Researcher: How does an antibody grip a surface where aromatic rings sit among acidic and basic side chains? That is the problem at this site on a CFEM domain-containing extracellular membrane protein from a Sordariomyceta fungus.

The target is: MKFIYFGILLAATTAYACGDNAYRCKNPDKSVSEEWDATHKICNNLKEDDCYCSHWAEYYCDPYGDNIQKFKDQCEDQGENWYWNEC

The starting antibody Fv is: VH: QVQLVQSGAEVKKPGSSVKVSCKASGYTFVGYAISWVRQAPGQGLEYLGIINPERLLTNYNEKFKGRVTITADKSTSTAYMELSSLRSEDTAVYYCARWPESENPKVKQSDVWGQGTMVTVSS VL: DVVMTQSPLSLPVTLGQPASISCRSSQSLLPSDGNNSLYWFQQRPGQSPRRLIYKASNLDSGVPDRFSGSGSGTDFTLKISRVEAEDVGVYYCMQSHQGPPTFGQGTKLEIK

Structure prediction before any mutation:
Amino acid sequence: MKFIYFGILLAATTAYACGDNAYRCKNPDKSVSEEWDATHKICNNLKEDDCYCSHWAEYYCDPYGDNIQKFKDQCEDQGENWYWNEC
Amino acid sequence: QVQLVQSGAEVKKPGSSVKVSCKASGYTFVGYAISWVRQAPGQGLEYLGIINPERLLTNYNEKFKGRVTITADKSTSTAYMELSSLRSEDTAVYYCARWPESENPKVKQSDVWGQGTMVTVSS
Amino acid sequence: DVVMTQSPLSLPVTLGQPASISCRSSQSLLPSDGNNSLYWFQQRPGQSPRRLIYKASNLDSGVPDRFSGSGSGTDFTLKISRVEAEDVGVYYCMQSHQGPPTFGQGTKLEIK
């Protein structure tokens, strides 16, 4: 099983700082790691970038244009307790 | 019920350090960030920093960078704020808080604050 | 850092009358593609703070609708349409647009 752990093992360049119009998926019944998996998957499928939200100390998706609503909708589409939070 | 309970008041000498604890209960600790804010006597609020307890990601007010360290212990559901090289102007009530993630209007959530910890720095 | 300046710093109000608190930022809080990251907090005597308003004009859950927020860019206002006894306390604005979050000095609301 391939372990993927974003934010620690990537040795990637620091993600740019989020503006105020960045979003992540939330579910109170899930861990932050599970919420990130959903956020990152949707963000990648929309071909948008990650950013770091200092307000919440967490990585977010930075969607543009029509992809803002698509991101929000896709977070909610995962199930009854899924929603989104803005940076 | 959701609670944040902080450690008791402290009296410190200049140059020393203080570590304030913030124990969470009634919710999934690692699911929400904990922020730290202070209030000097008769003064306003000042942001110190924030931690995401699952990922241990932090963000600090640069004013305190090098003096403030925020940590979390998942096994005890407790966040900590340590302030070093204390000065008299660090005398304040220190609060931990879980701010509402109610940026989505469909979600109802209240902020949760600790009761505050008075830290007095005096010679 | 963004400096947040509140006025007035002391606000005596008669019960049932409106109250208005001004907050000004040293830099625009209007992002290129979003809402102003401006927040209002209430601190009642002897209590911890409580958030009232997020993103300039949105009421948090459980906040009475006599509270409202308005403004954009650098100038923001918190209004209470009819002050009640429970509204006594200190009100703070906070920005989270740039740099560390910073608070205004606070406005002490009292019943005269």

Modeller: It has to cover the rings while giving nearby charges suitable partners. Every structure and binding effect here is computed rather than measured. HC and LC mark the binder's heavy and light chains, each numbered sequentially, and the baseline is the best design so far.

Researcher: Does HC N104L help or hurt binding?

Modeller: Neither, by prediction, so the baseline stays. In CDR-H3, HC Asn104 rests against target Tyr83 and Trp84, while leucine keeps only Trp84. A greasier side chain seems to gain nothing here.

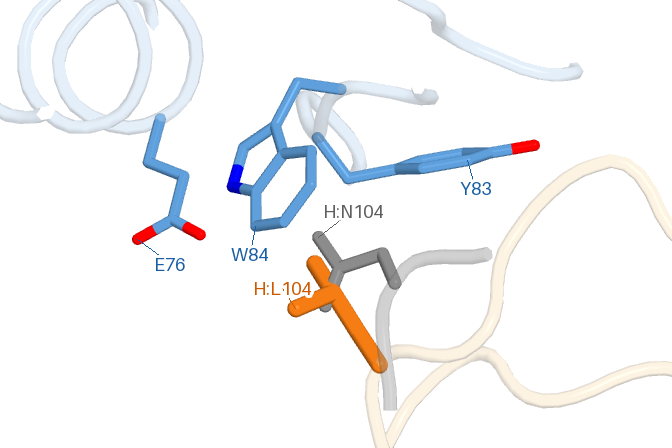
HC N104L is shown near target Tyr83 and Trp84, with the old side chain gray, the new one orange and target residues blue. Only one of the repeated predictions is pictured each time, with dashes for its possible hydrogen bonds; only those that persist from model to model count as bonds in the text.

Researcher: I need a binder at least as good as the baseline. Does HC E101P clear that bar?

Modeller: No, it is predicted to fall short. HC Glu101 forms salt bridges with target Arg24 and Lys26 and lies against Trp56. Proline has no charge and restricts the backbone, either of which could matter, but the mutant's placement is too uncertain to describe its contacts.

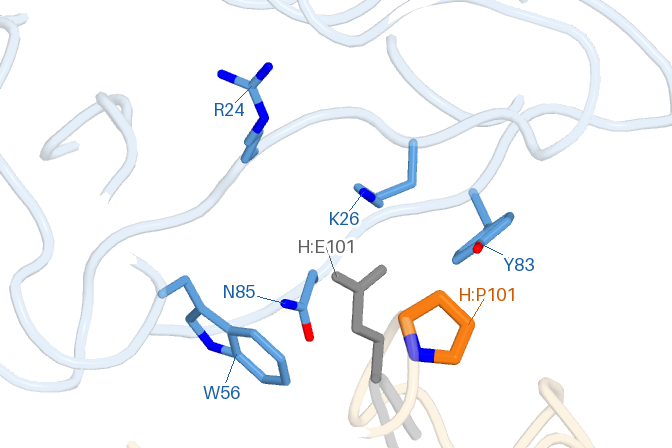
HC E101P is shown with target Arg24, Lys26 and Trp56.

Researcher: Is HC Y32S + LC P31L likely to make the binder stickier?

Modeller: No, predicted binding is about unchanged, and neither edit is kept. HC Tyr32 only grazes target Lys26 and Pro28, and serine finds no stable contact. Leucine at LC 31 meets target Asp20 as proline does. Nearby, LC Ser32 gains contact with that aspartate while LC Ser37 loses its hydrogen bond to it, perhaps an even trade.

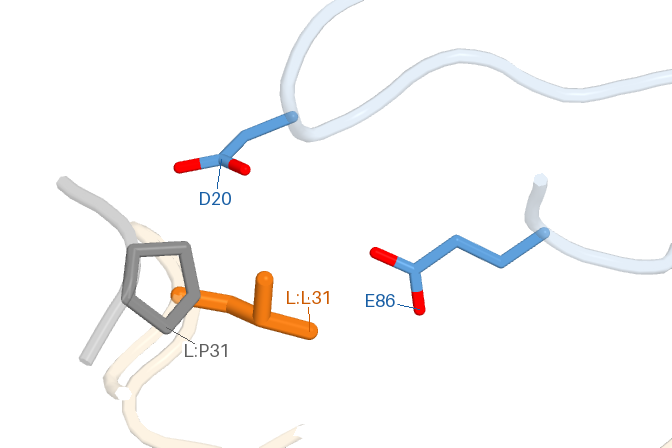
LC P31L is shown near target Asp20 and Glu86, with the old binder laid onto the new pose.

Researcher: What is the binding outcome of HC G31K?

Modeller: A predicted improvement, making this the new baseline. HC Gly31, in CDR-H1, offers only a backbone hydrogen bond to target Lys26. Lysine instead bonds to the backbone of target Asn27 and Lys30, leans on Val32 and forms a salt bridge with Glu35. Its reach and charge apparently outweigh the loss of the bridge between HC Glu101 and target Arg24.

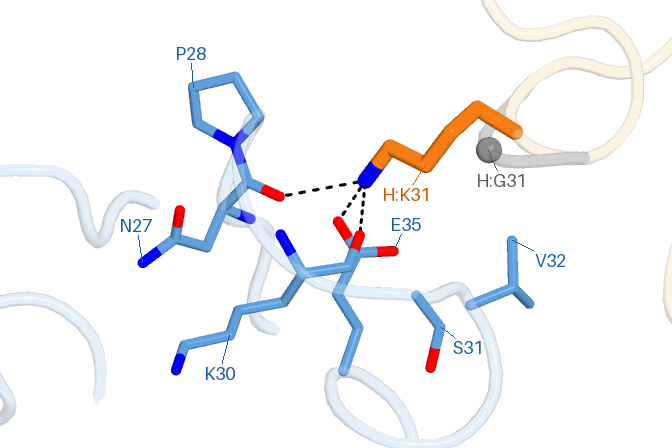
HC G31K is shown with target Asn27, Lys30, Val32 and Glu35.

Researcher: Does LC D33N hurt or help?

Modeller: Neither, as modelled, so aspartate stays. Both versions of this CDR-L1 residue touch and hydrogen-bond to target Asn21, which suggests that the contact does not need a negative charge.

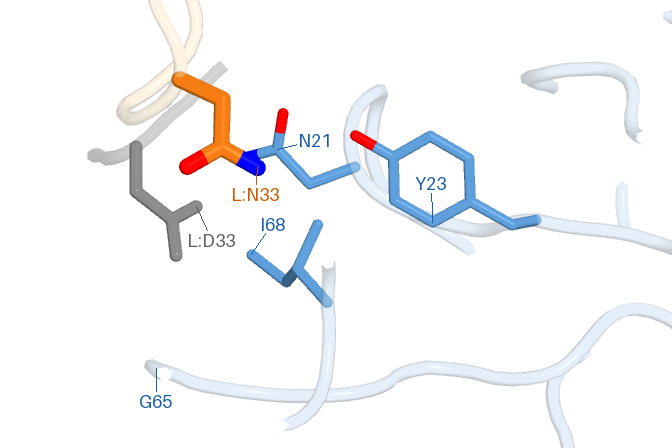
LC D33N is shown with target Asn21 and Tyr23.

Researcher: Is HC N52Y at least as good as the baseline?

Modeller: No, it is predicted to fall far short. HC Asn52, in CDR-H2, sits against target Ala57 and hydrogen-bonds to its backbone and to Glu58. A tyrosine ring is probably too bulky to replace that small amide, though the mutant has no reliable bound structure to confirm it.

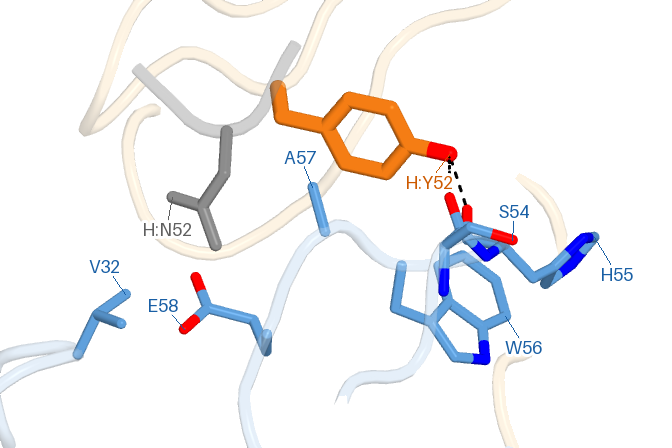
HC N52Y is shown with target Trp56, Ala57 and Glu58.

Researcher: Would HC K31S make the binder stickier?

Modeller: No, it is expected to be less sticky, so lysine stays. Serine merely brushes target Lys26, Lys30 and Val32, giving up the backbone hydrogen bonds and the Glu35 salt bridge. Like glycine, it seems to lack the length and charge this spot rewards.

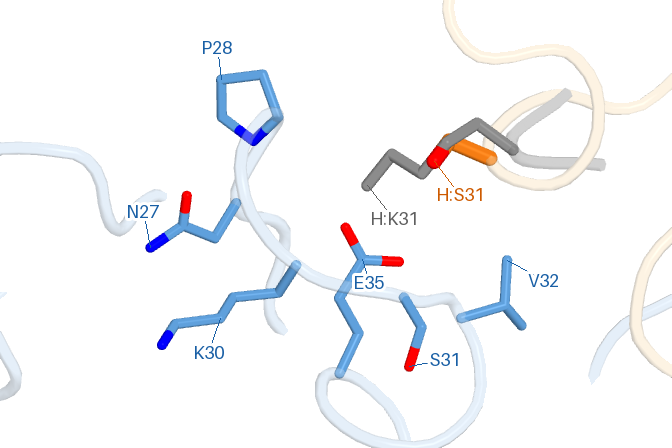
HC K31S is shown with target Asn27, Lys30, Val32 and Glu35.

Researcher: What does HC V30T do to binding?

Modeller: It brings a computed improvement and joins the baseline. Threonine trades a methyl for a hydroxyl, yet both residues only skim target Val32, so the direct contacts do not explain the gain. Elsewhere, HC Glu54 settles against target Ser33, and HC Arg55 against target Val32 and Trp36, so the effect may be indirect.

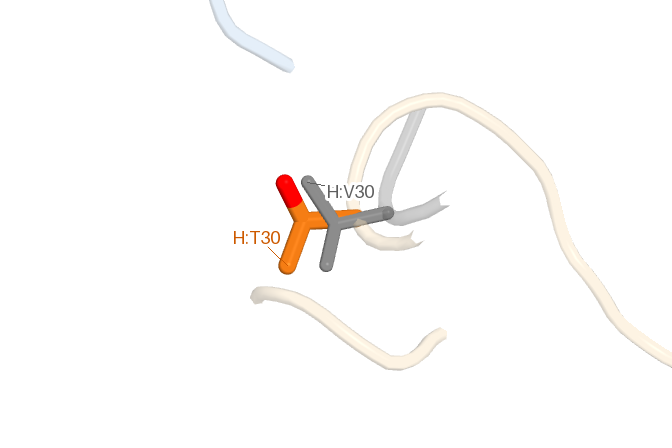
HC V30T is shown with no target residue close enough to be drawn.

Researcher: Does HC L57R help or hurt?

Modeller: It hurts badly in the prediction. HC Leu57, in CDR-H2, nestles among target Tyr52, Ala57, Glu58 and Tyr59. Arginine gains a salt bridge to Glu58 but otherwise keeps only Tyr59, and HC Asn52 loses its bond to the target backbone. The charge pair seems poor payment for a nonpolar fit.

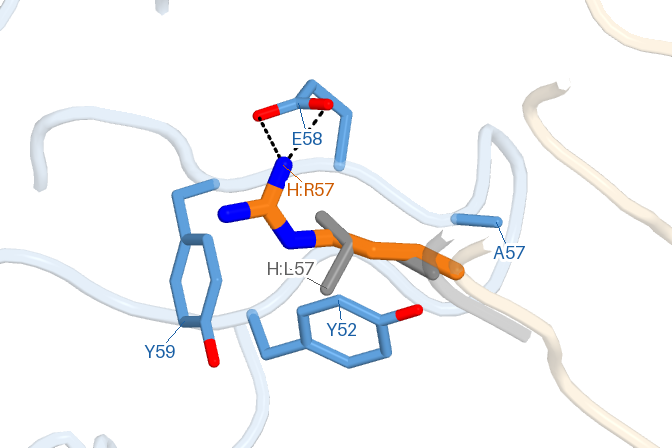
HC L57R is shown with target Tyr52, Ala57, Glu58 and Tyr59.

Researcher: Does HC L57G measure up to the baseline?

Modeller: No, its modelled binding falls far short. Without a side chain, it makes only faint contact with target Tyr52 and Ala57, and HC Ile50 also loses touch with that alanine. This suggests that the patch needs filling.

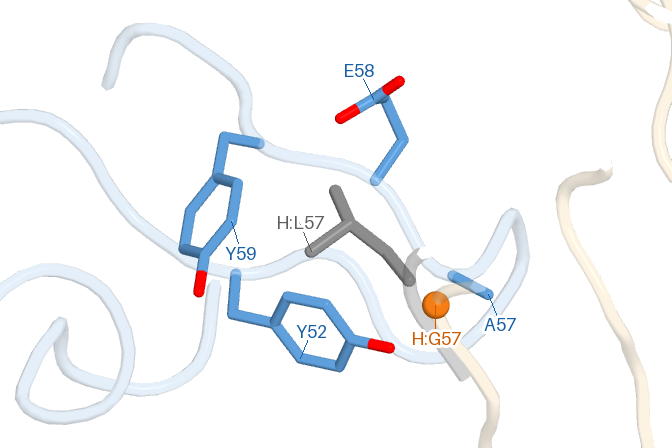
HC L57G is shown with target Tyr52, Ala57, Glu58 and Tyr59.

Researcher: Is HC I50K + LC D33S likely to be stickier?

Modeller: No, it is predicted to be much less sticky. HC Ile50 lies against target Trp56 and Ala57. Lysine keeps those and bonds to the backbone of His55, but HC Trp99 loses contact with target His55 and Trp56. Serine at LC 33 retains a backbone bond to target Asn21 and adds a hydrogen bond to Glu86. Burying a charge beside the rings may be the cost, but this mutant cannot separate the edits.

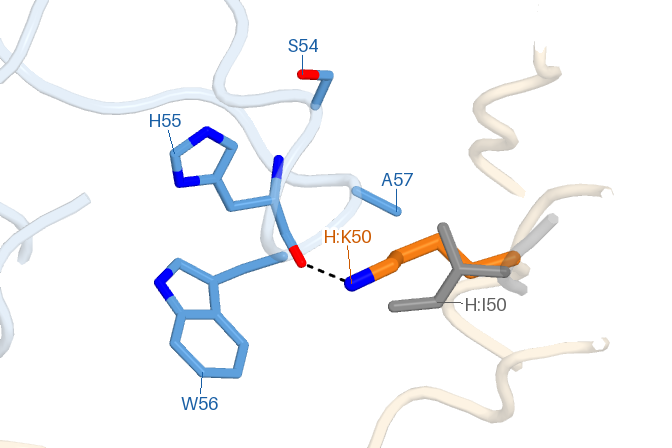
HC I50K is shown with target His55, Trp56 and Ala57.

Researcher: What is the outcome of HC I50L?

Modeller: A large reduction in predicted binding. Leucine still touches target Trp56 and Ala57, so its own contacts leave the drop unexplained. Its different branching may unsettle the wider fit: HC Trp99 loses target His55, HC Glu101 its bridge to target Arg24, and LC Asp33 a hydrogen bond to target Asn21.

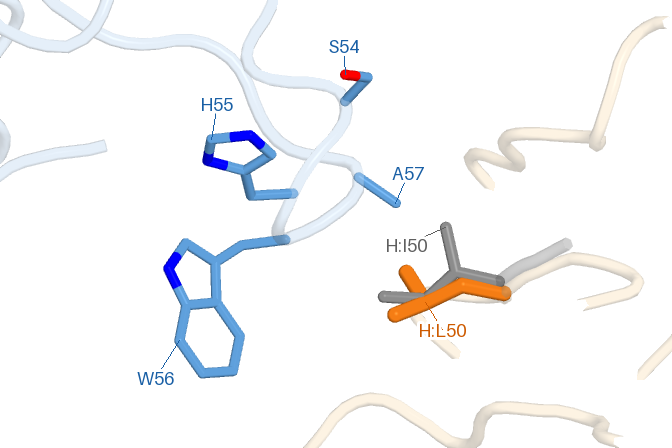
HC I50L is shown with target His55, Trp56 and Ala57.

Researcher: Does HC R55E + LC S96G hurt or help?

Modeller: It is computed to hurt greatly. HC Arg55 lies along target Val32 and Trp36 and pairs with Glu58, whereas glutamate puts a negative charge beside that acid. In CDR-L3, LC Ser96 touches and hydrogen-bonds to target His55, while glycine offers only a backbone bond. Repulsion is a plausible cause, though either edit could contribute.

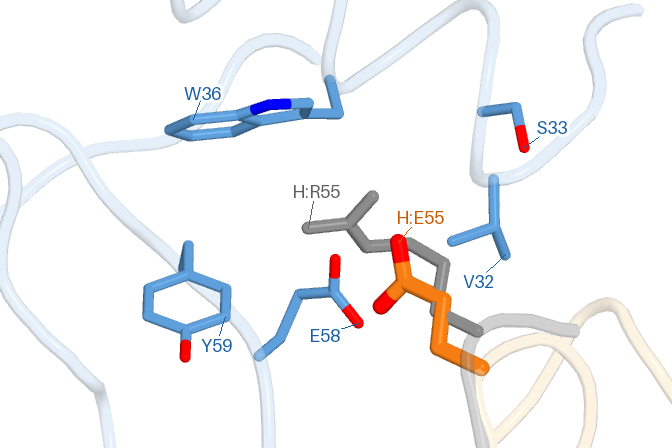
HC R55E is shown with target Val32, Trp36 and Glu58.

Researcher: Does HC E101P clear the bar when made on the present baseline?

Modeller: No, here it is predicted to fall far short. HC Glu101 bridges to target Arg24 and Lys26, touches Trp56 and bonds through its backbone to Asn85. Proline scarcely reaches Lys26, Trp56 and Asn85. Having neither a carboxylate nor a backbone NH probably makes it a poor substitute.

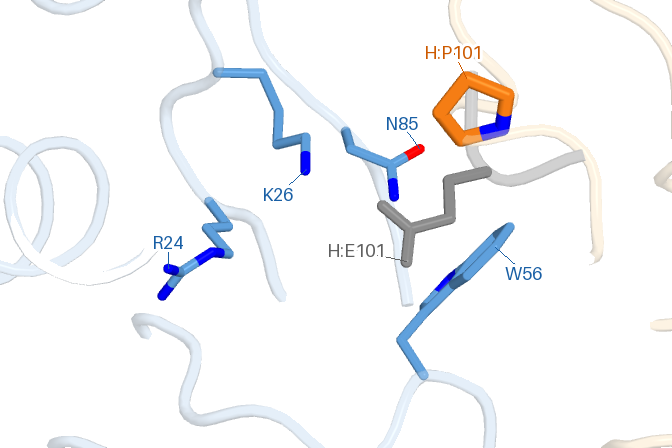
HC E101P is shown with target Arg24, Lys26, Trp56 and Asn85.

Researcher: Would LC P31R + S96I make the binder stickier?

Modeller: Yes, it is expected to be stickier, and both edits enter the baseline. Where LC Pro31 simply touches target Asp20, arginine bonds to the backbone of Asp20 and Cys87 and lies against Asp20 and Glu86. A long cation plausibly suits that acidic corner. Isoleucine at LC 96 gives up serine's hydrogen bond to target His55 but stays against it. Neither edit appears alone, so the credit belongs to the pair.

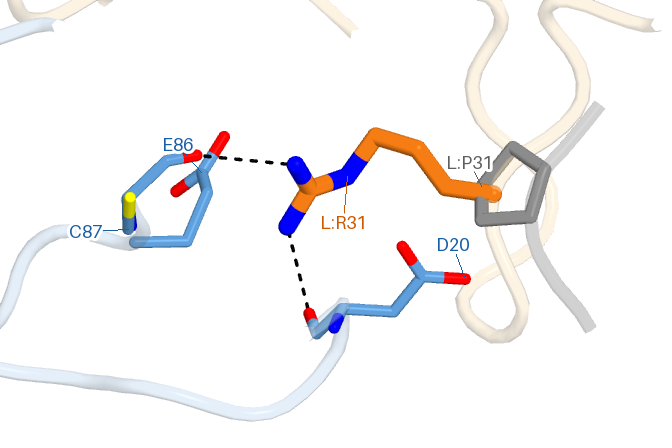
LC P31R is shown near target Asp20, Glu86 and Cys87, with the old binder laid onto the new pose.

Researcher: What is the binding outcome of HC L57V + LC G99Y?

Modeller: A large predicted reduction. Of the contacts made by HC Leu57, the shorter valine keeps only target Tyr52. Tyrosine at LC 99 reaches target Ser54 and His55, where glycine hardly meets His55. Lost packing at HC 57 would fit the other mutants there, but the tyrosine may share the blame.

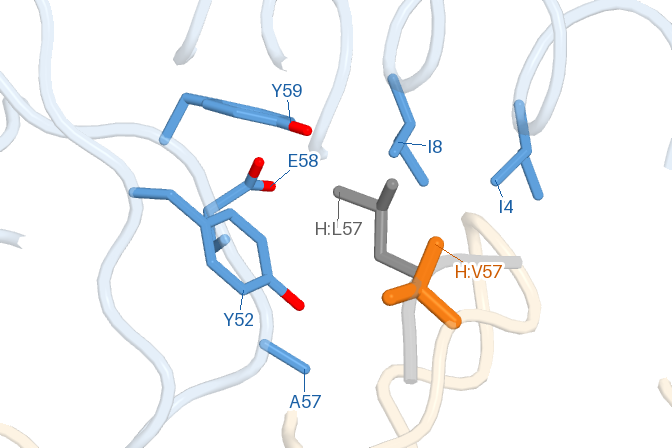
HC L57V is shown with target Tyr52, Ala57, Glu58 and Tyr59.

Researcher: Does HC R55F help or hurt?

Modeller: It hurts, as modelled, so arginine stays. Phenylalanine touches target Ile8, Val32, Ser33 and Glu58, but lacks arginine's Trp36 contact and its salt bridge to Glu58. Packing alone apparently cannot replace the charge pair.

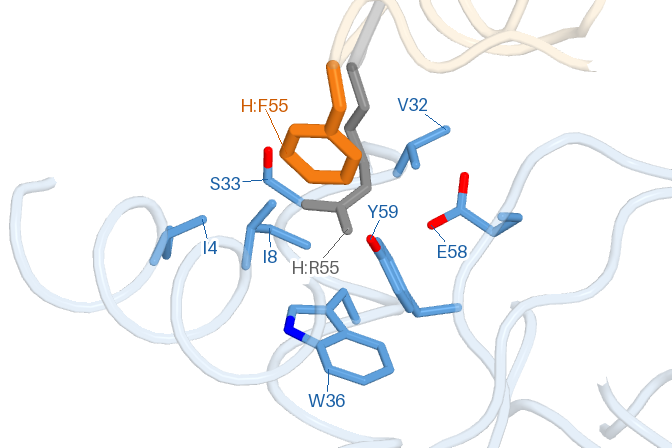
HC R55F is shown with target Ile8, Val32, Ser33, Trp36 and Glu58.

Researcher: Which design comes out best overall?

Modeller: The one carrying HC V30T + G31K and LC P31R + S96I. It is predicted to bind far better than the start, and its interface is modelled with confidence.

Its sequence is: VH: QVQLVQSGAEVKKPGSSVKVSCKASGYTFTKYAISWVRQAPGQGLEYLGIINPERLLTNYNEKFKGRVTITADKSTSTAYMELSSLRSEDTAVYYCARWPESENPKVKQSDVWGQGTMVTVSS VL: DVVMTQSPLSLPVTLGQPASISCRSSQSLLRSDGNNSLYWFQQRPGQSPRRLIYKASNLDSGVPDRFSGSGSGTDFTLKISRVEAEDVGVYYCMQIHQGPPTFGQGTKLEIK

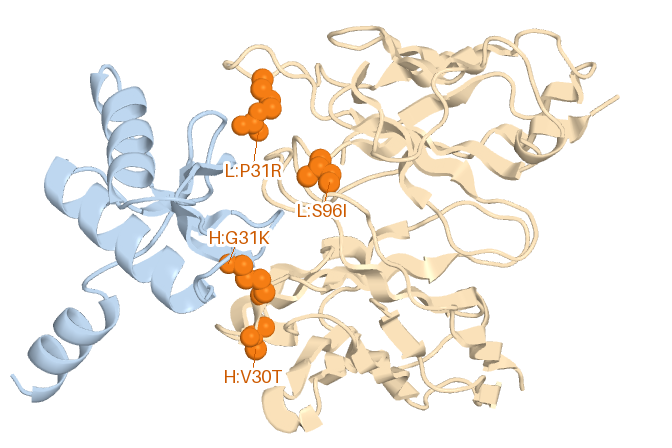
The whole final complex is shown with the target pale blue, the binder pale orange and side chains that differ from the start as orange spheres.

Researcher: So what does this target want from a binder?

Modeller: The predictions favor a closely fitted CDR-H2 over the target stretch from Tyr52 to Tyr59. That means isoleucine at HC 50, a small hydrogen-bonding amide at HC 52 and leucine at HC 57. Shape appears to matter as well as hydrophobicity, since even leucine at HC 50 is costly.

Around that core they favor complementary charges: HC Lys31 for target Glu35, HC Arg55 for target Glu58, and HC Glu101 for target Arg24 and Lys26. They also prefer threonine to valine at HC 30, for unclear reasons, and favor LC Arg31 together with LC Ile96. HC 104 tolerates leucine and LC 33 asparagine, without benefit.

They argue against shrinking or charging HC 57, putting a large ring at HC 52, removing the positive charge at HC 31 or HC 55, and placing proline at HC 101.